The starting design was a nanobody directed at the putative nitroreductase TM1586 domain-containing protein of Chloroflexi bacterium HGW-Chloroflexi-3.

Target sequence: MAGQRRIPWEDLFFDGAWGVPLLPEGAGTYAKPLEMVRLGPSASNKQPWRIVRSERSFHFFLLRSKGYRNVMTRLAQIDDMQRLDMGIAMCHFELTARELGLTGKWGIVNHGLDFQDDQIEYSVSWVLTD

Starting nanobody: DVQLVESGGGLVQPGGSLRLSCAYSGSTYNIRGFDWYRQAPGKERELVAGIRILAPGKADSTNYADSVKGRFTISRDSAKNTVYLQMNSLKPEDTAVYYCNARAYIYPGRYDYWGQGTQVTVSS

Here is the predicted structure of the unmutated complex.
Amino acid sequence: MAGQRRIPWEDLFFDGAWGVPLLPEGAGTYAKPLEMVRLGPSASNKQPWRIVRSERSFHFFLLRSKGYRNVMTRLAQIDDMQRLDMGIAMCHFELTARELGLTGKWGIVNHGLDFQDDQIEYSVSWVLTD
Amino acid sequence: DVQLVESGGGLVQPGGSLRLSCAYSGSTYNIRGFDWYRQAPGKERELVAGIRILAPGKADSTNYADSVKGRFTISRDSAKNTVYLQMNSLKPEDTAVYYCNARAYIYPGRYDYWGQGTQVTVSS
Repeated sequence: MAGQRRIPWEDLFFDGAWGVPLLPEGAGTYAKPLEMVRLGPSASNKQPWRIVRSERSFHFFLLRSKGYRNVMTRLAQIDDMQRLDMGIAMCHFELTARELGLTGKWGIVNHGLDFQDDQIEYSVSWVLTD
Repeated sequence: DVQLVESGGGLVQPGGSLRLSCAYSGSTYNIRGFDWYRQAPGKERELVAGIRILAPGKADSTNYADSVKGRFTISRDSAKNTVYLQMNSLKPEDTAVYYCNARAYIYPGRYDYWGQGTQVTVSS
């Protein structure tokens, strides 16, 4: 359904640091939850979710579209839609993880990633609880 | 800000071997992978082989087009800032211009850098 122009794994999912690729063969039991996020719908097919695996956690980030911050008040609808996209991604991830018997919980954590630009917004982390 | 220079192309008989080199320089610290592409006359550019630099302590990940598996090997020498494509059992259909591509991740996006290409001709 939403398979047209899918962003590849290496541009969405990272291992330990931004830009270091997390490939399907290296994602272990979380390969399928991540793939279900990657195949998920998003407003205007923007696919704004970026996920960094680090320290038994998956940290979810929103990558904002260019021009996003320059027109914030006029485009409040776009802000809401991209945050809704993140919620949908979380749902796909969690439901798939639960179907596979993988245990974890959502939480706000100190992820330790430093961004000098506000194009990237930290959303939430899935913290493994086994 | 990354420069790539391919070398090692030439004329070779079928069944022969060549090793292509891709020397890279400039702002290289954000490079996360390299690809070799080729383009034969009248055809679209196609991926031949790729190498990805993974998290510290993990071996590089490699991939190959089906048409070259078992015959071509991509490798990287970080001390020499060079990526290689070893091409064995060459066939006339391997005749093409070969291009090196570097993939860098510079927050928040991805950048691709290309070399000028090197000609490989496989002919009896």

Residues are numbered sequentially along each chain, not by an antibody scheme. All structures and binding effects described here were computed, and only experiment could confirm them.

All three binding loops met the target. Arg32 of CDR1 lay along the target loop from Gly19 to Pro21. From CDR2, Arg52 paired with target Glu10, while Leu54 and Ala55 rested on Leu23 and Asp15. From CDR3, Arg103 and Arg110 formed salt bridges with target Glu10 and Asp11, Tyr105 sat against Phe14, and Tyr107 and Pro108 reached Ile120.

## Variant 1: Arg32 to Phe

Binder Arg32, which packed on target Gly19, Val20 and Pro21, was replaced by Phe. The variant ranked far worse, and no reliable pose emerged. With its surroundings unchanged, this site may have accommodated a flexible chain more readily than a rigid ring.

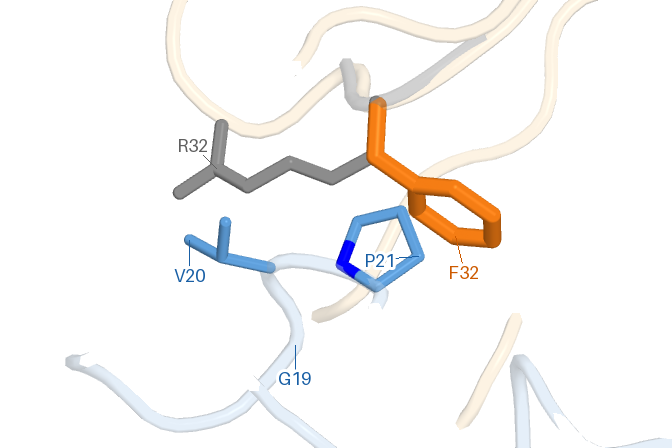
Arg32 to Phe overlaid on the earlier pose, with the old side chain gray, the new one orange, and target Gly19, Val20 and Pro21 blue. The close-ups each come from a single predicted structure, whose polar contacts are dashed; the discussion ignores those that don't recur across predictions.

## Variant 2: Arg32 to Lys, Arg52 to Ile, Tyr105 to Phe

Three binder residues changed together: Arg32 to Lys, Arg52 to Ile and Tyr105 to Phe. The arginines had contacted the target's Gly19 loop and Glu10, respectively, and the tyrosine had hydrogen-bonded to Asp11 and the Glu10 backbone. The ranking hardly moved, and the starting design was kept.

Lys32 only grazed target Gly19, Ile52 packed on Glu10, Pro21 and Leu23, and Phe105 on Phe14, Trp18 and Gly19. New nonpolar contact may have offset the lost polar bonds, although the three effects could not be separated.

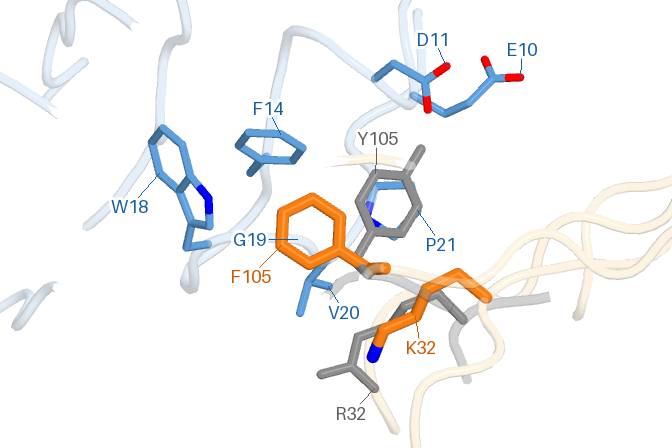
Tyr105 to Phe and Arg32 to Lys, with target Glu10, Asp11, Phe14 and Trp18 through Pro21.

## Variant 3: Leu54 to Phe

In CDR2, Leu54 rested on target Leu23 and was exchanged for Phe. This came out far behind in the prediction, without a dependable binding pose. Both side chains are hydrophobic, so size or shape was the likelier difficulty.

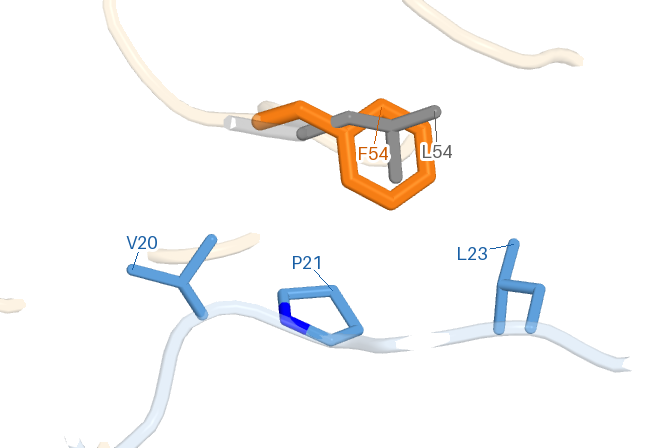
Leu54 to Phe superimposed on the earlier pose, beside target Val20, Pro21 and Leu23.

## Variant 4: Arg32 to Val

Valine took the place of binder Arg32 against target Gly19, Val20 and Pro21. The result ranked far worse and could not be placed on the target with confidence. A short, branched side chain may have lacked the reach to cover this loop.

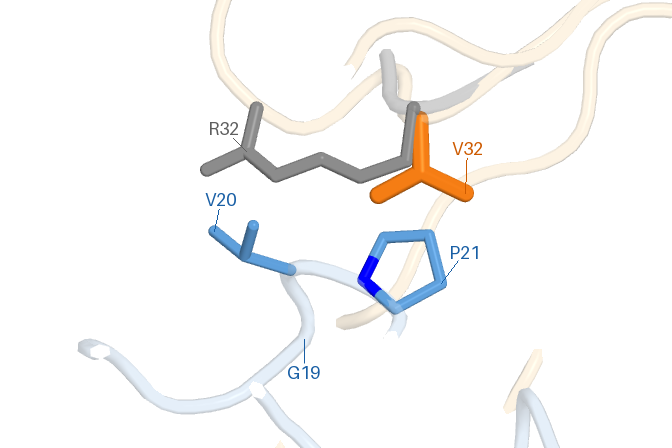
Arg32 to Val laid onto the earlier pose, near target Gly19, Val20 and Pro21.

## Variant 5: Tyr107 to Phe

Binder Tyr107 packed on target Phe115, Asp117 and Ile120 and hydrogen-bonded to the Asp117 backbone. Replacing it with Phe left the ranking about level, so the working design stood. The ring kept its packing partners and added target Trp18, while the hydrogen bond disappeared and binder Arg32 and Ala55 lost some contact. The hydroxyl appeared dispensable.

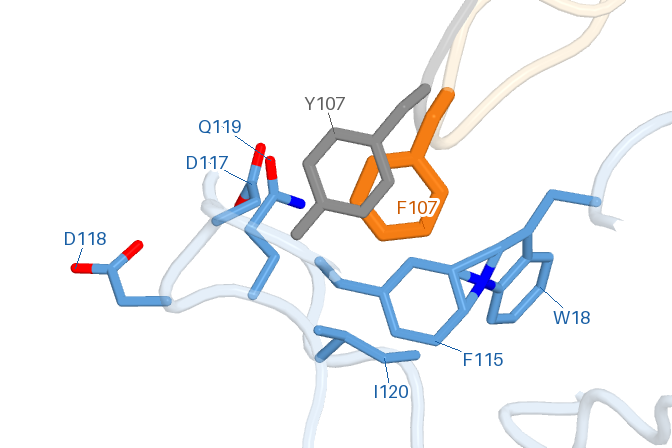
Tyr107 to Phe among target Trp18, Phe115 and Asp117 through Ile120.

## Variant 6: Ala55 to Lys

Ala55 of CDR2, which touched target Asp15, became Lys. The variant came out neither ahead nor behind and was not carried forward. Lys55 formed a salt bridge with Asp15 but also approached target Arg53, from which binder Lys58 now stood clear. Attraction and repulsion may have roughly cancelled on this patch of mixed charge.

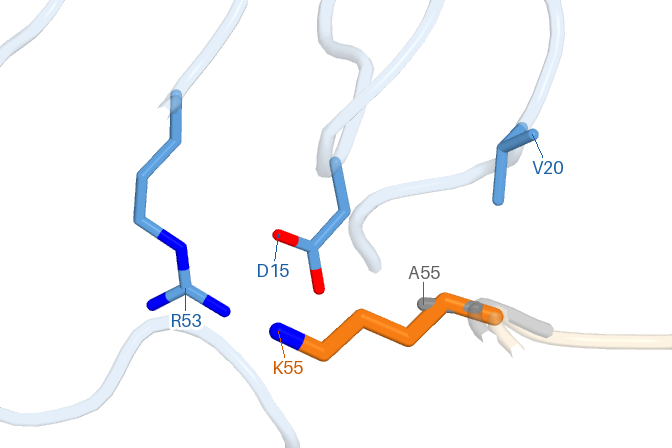
Ala55 to Lys, with target Asp15, Val20 and Arg53.

## Variant 7: Pro108 to Asp

Pro108 of CDR3, packed against target Ile120, was changed to Asp. The design fell far behind in the prediction, and its pose was uncertain. A carboxylate is costly to bury against a hydrocarbon side chain, and losing proline may also have loosened the loop.

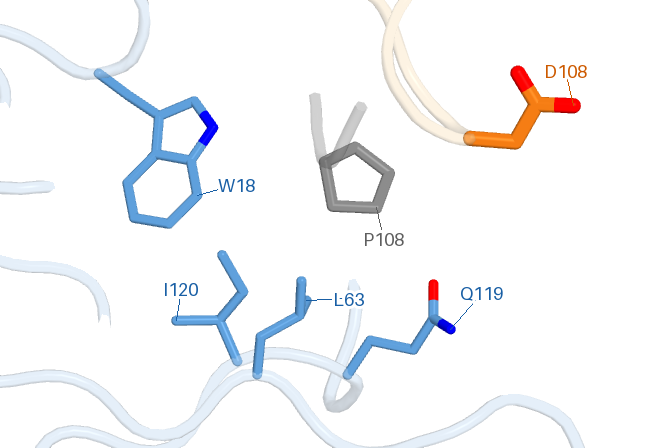
Pro108 to Asp overlaid on the earlier pose, near target Trp18, Leu63, Gln119 and Ile120.

## Variant 8: Gly109 to Tyr

Binder Gly109 had no steady contact with the target and was replaced by Tyr. This variant ranked better and became the working design.

Tyr109 packed on target Leu63 and Lys66 and hydrogen-bonded to Gln119. Binder Pro108 gained contact with target Trp18, though Tyr107 lost its bond to the Asp117 backbone. The benefit probably came from covering unused surface, since an aromatic ring can lie against both leucine and the hydrocarbon stem of lysine.

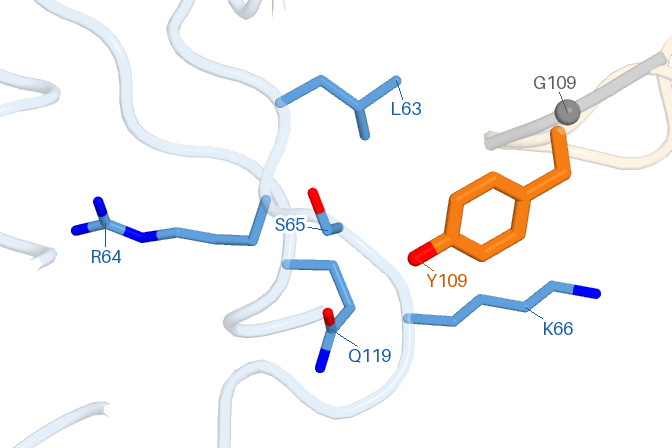
Gly109 to Tyr, with target Leu63 through Lys66 and Gln119.

## Variant 9: Tyr111 to Trp

Binder Tyr111, which only brushed target Lys66, was enlarged to Trp. The variant ranked far worse than the working design and yielded no trustworthy pose. So slight an original contact did not explain so large a loss.

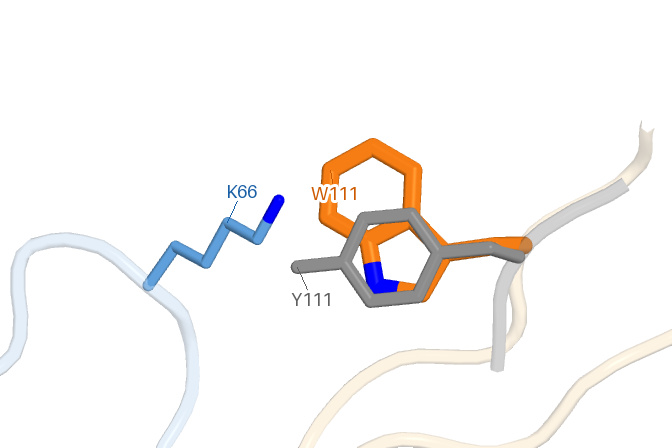
Tyr111 to Trp superimposed on the earlier pose, next to target Lys66.

## Variant 10: Arg52 to His, Ala55 to Asn, Arg110 to Asn

This variant combined Arg52 to His, Ala55 to Asn and Arg110 to Asn in the binder. The arginines had formed salt bridges with target Glu10 and Asp11, and the alanine had touched Asp15. It came out far behind in the prediction, with no settled pose. Removing two positive charges from an acidic patch was a plausible cause, but no single replacement could be blamed.

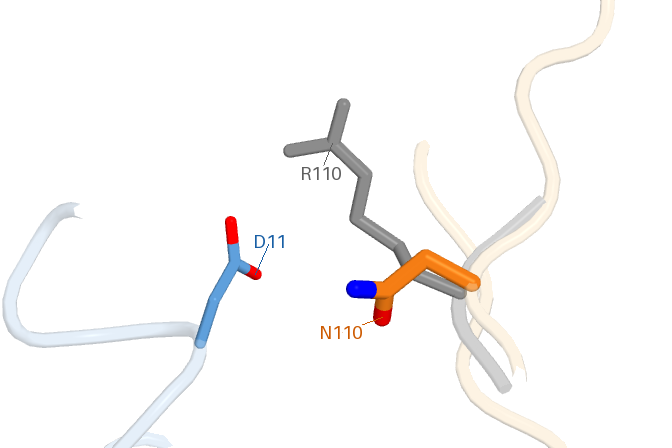
Arg110 to Asn laid onto the earlier pose, opposite target Asp11.

## Variant 11: Tyr105 to Trp

Binder Tyr105 packed on target Asp11, Phe14 and Gly19 and hydrogen-bonded to Asp11 and the Glu10 backbone. With Trp in its place, the design ranked far worse and had no reliable pose. The larger ring may not have fitted among the binder's neighbors as they then stood.

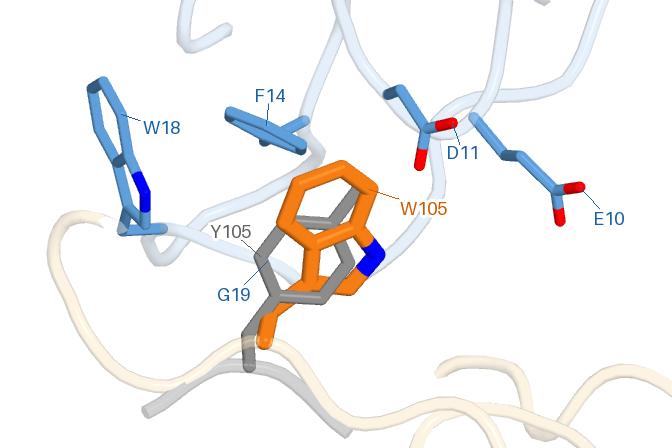
Tyr105 to Trp overlaid on the earlier pose, with target Glu10, Asp11, Phe14, Trp18 and Gly19.

## Variant 12: Tyr107 to Asn

Binder Tyr107, by now packed on target Trp18, Phe115, Asp117 and Ile120, was shortened to Asn. The replacement came out ahead in the prediction and joined Tyr109 in the working design.

Asn107 touched only Trp18 and Phe115. Binder Tyr105 gained packing on target Trp18, and Pro108 on Asp117, while the hydrogen bonds from Tyr105 to the Glu10 backbone and from Tyr109 to Gln119 were lost. Since Phe had made little difference earlier, removing the ring may have been what mattered, letting neighboring residues settle against the target.

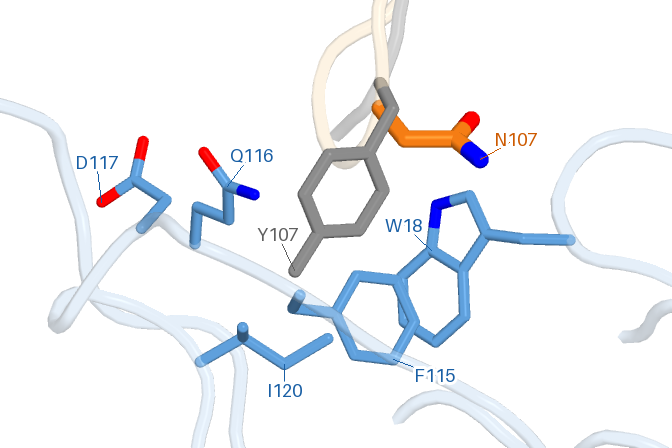
Tyr107 to Asn, with target Trp18, Phe115, Gln116, Asp117 and Ile120.

## Variant 13: Arg32 to Phe

In the updated working design, Arg32 packed on target Gly19 and Val20, and it was again replaced by Phe. The variant ranked far worse. The ring lay on target Glu10 and Pro21 instead. Binder Tyr105 regained its bond to the Glu10 backbone, but Arg103 lost its packing on Glu10 and its salt bridge with Asp11, and Leu54 left Pro21. In this position the ring seemed to disturb its neighbors' contacts.

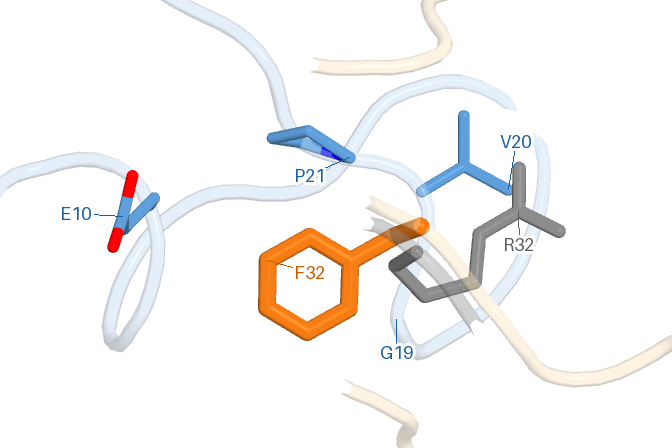
Arg32 to Phe, with target Glu10, Gly19, Val20 and Pro21.

## Variant 14: Arg32 to Phe, Tyr105 to Trp, Tyr111 to Trp

The binder received Arg32 to Phe, Tyr105 to Trp and Tyr111 to Trp together. Arg32 had lain on target Gly19 and Val20, Tyr105 had bonded to Asp11 and packed on Phe14, Trp18 and Gly19, and Tyr111 had grazed Lys66. The combination finished far behind in the prediction.

The pose shifted. Phe32 touched only target Gly19, Trp105 only Phe14 and Trp18, and Trp111 nothing steadily. Binder Leu54, Ala55 and Arg103 also lost packing, suggesting that this set of rings seated the whole nanobody less well.

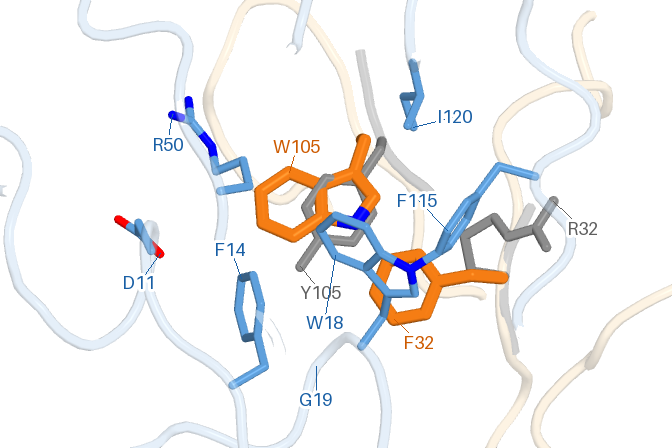
Tyr105 to Trp and Arg32 to Phe, with the old binder laid onto the new pose near target Asp11, Phe14, Trp18 and Gly19.

## Variant 15: Arg103 to Lys

Binder Arg103 packed on target Glu10 and formed salt bridges with both Glu10 and Asp11. Substituting Lys preserved the charge, and the design ranked far worse. Lys103 scarcely reached Glu10; binder Arg110 picked up a salt bridge to that residue, and Tyr109 lost target Leu63. Arginine's longer reach and broad guanidinium group probably let it span two carboxylates where lysine could not.

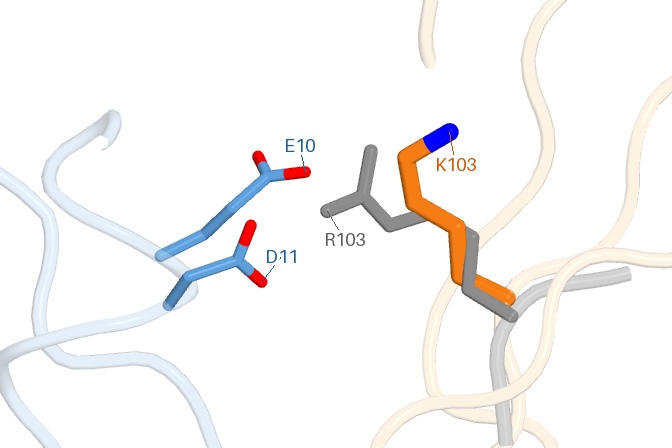
Arg103 to Lys, facing target Glu10 and Asp11.

## Variant 16: Arg52 to Asn

Arg52 of CDR2, which packed on target Glu10 and paired with its charge, was changed to Asn. The prediction put this variant far behind and found no convincing pose. Ile had been tolerated here alongside other replacements, so charge may not have been the whole explanation. Asn probably offered neither the salt bridge nor the nonpolar packing that might stand in for it.

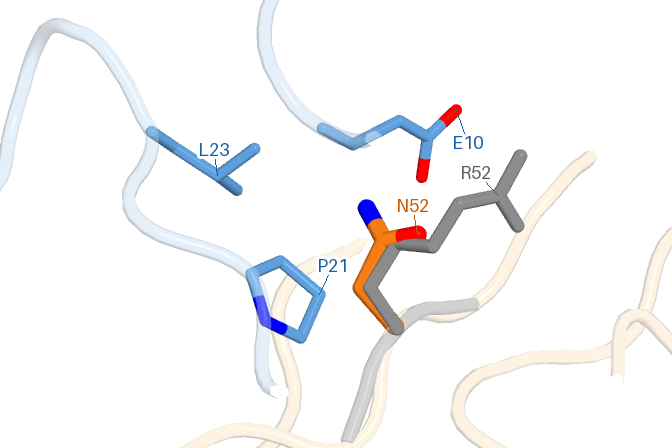
Arg52 to Asn superimposed on the earlier pose, near target Glu10, Pro21 and Leu23.

## Variant 17: Arg32 to Phe, Ala104 to Val, Tyr105 to Trp

Three binder replacements were combined: Arg32 to Phe, Ala104 to Val and Tyr105 to Trp. Arg32 had packed on target Gly19 and Val20, Ala104 had no steady contact, and Tyr105 had bonded to Asp11 and lain against Phe14, Trp18 and Gly19. The variant ranked better and became the working design.

Phe32 covered target Gly19, Val20 and Pro21. Trp105 packed on Asp11, Phe14, Trp18 and Gly19 and hydrogen-bonded to the Gly19 backbone, while binder Tyr109 gained a bond to the backbone of target Arg64. Val104 made no steady target contact.

Each aromatic replacement had fared poorly alone, as had the pair with Trp111. Val104 may have adjusted the loop so that both rings fitted, but it was never tested separately, and this variant also differed from variant 14 in keeping Tyr111. The gain could be credited only to the combination.

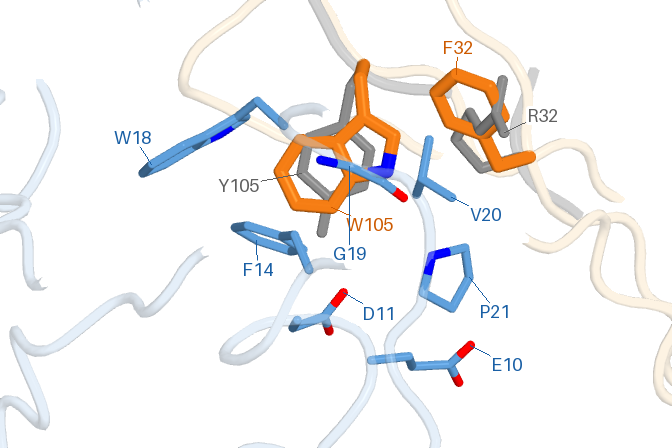
Tyr105 to Trp and Arg32 to Phe, with target Glu10, Asp11, Phe14 and Trp18 through Pro21.

## The final design

Variant 17 was the best overall and ranked far better than the start, with a confidently predicted interface. It carried Phe32, Val104, Trp105, Asn107 and Tyr109.

Final nanobody: DVQLVESGGGLVQPGGSLRLSCAYSGSTYNIFGFDWYRQAPGKERELVAGIRILAPGKADSTNYADSVKGRFTISRDSAKNTVYLQMNSLKPEDTAVYYCNARVWINPYRYDYWGQGTQVTVSS

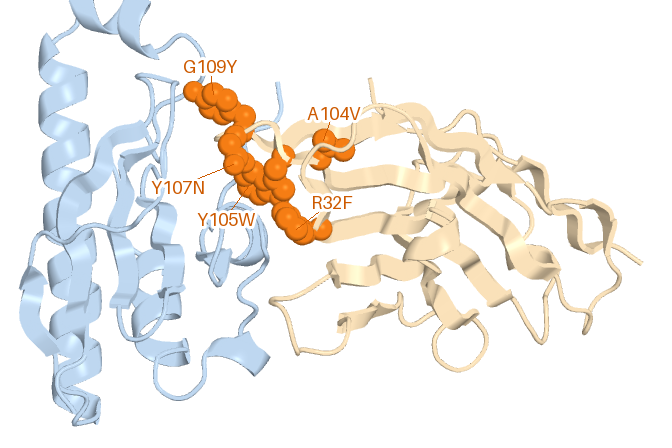
The final complex, with the target pale blue, the binder pale orange and the side chains that differ from the start as orange spheres.

The predictions favored arginines at binder positions 52, 103 and 110, facing target Glu10 and Asp11. The evidence was clearest at 103, where even Lys fell short. On the neighboring surface, from target Phe14 to Pro21, they favored Phe32 and Trp105, but only as a set with Val104. Further along CDR3, they preferred a small Asn107 against target Trp18 and Phe115, Pro108 against Ile120, and an aromatic Tyr109 over Leu63 and Lys66.

The replacements to avoid, by the same predictions, were short polar residues at binder position 52, Val at 32, Asp at 108, larger rings in place of Leu54 or Tyr111, and Phe32 or Trp105 introduced alone. Extra positive charge between target Asp15 and Arg53 brought no predicted gain.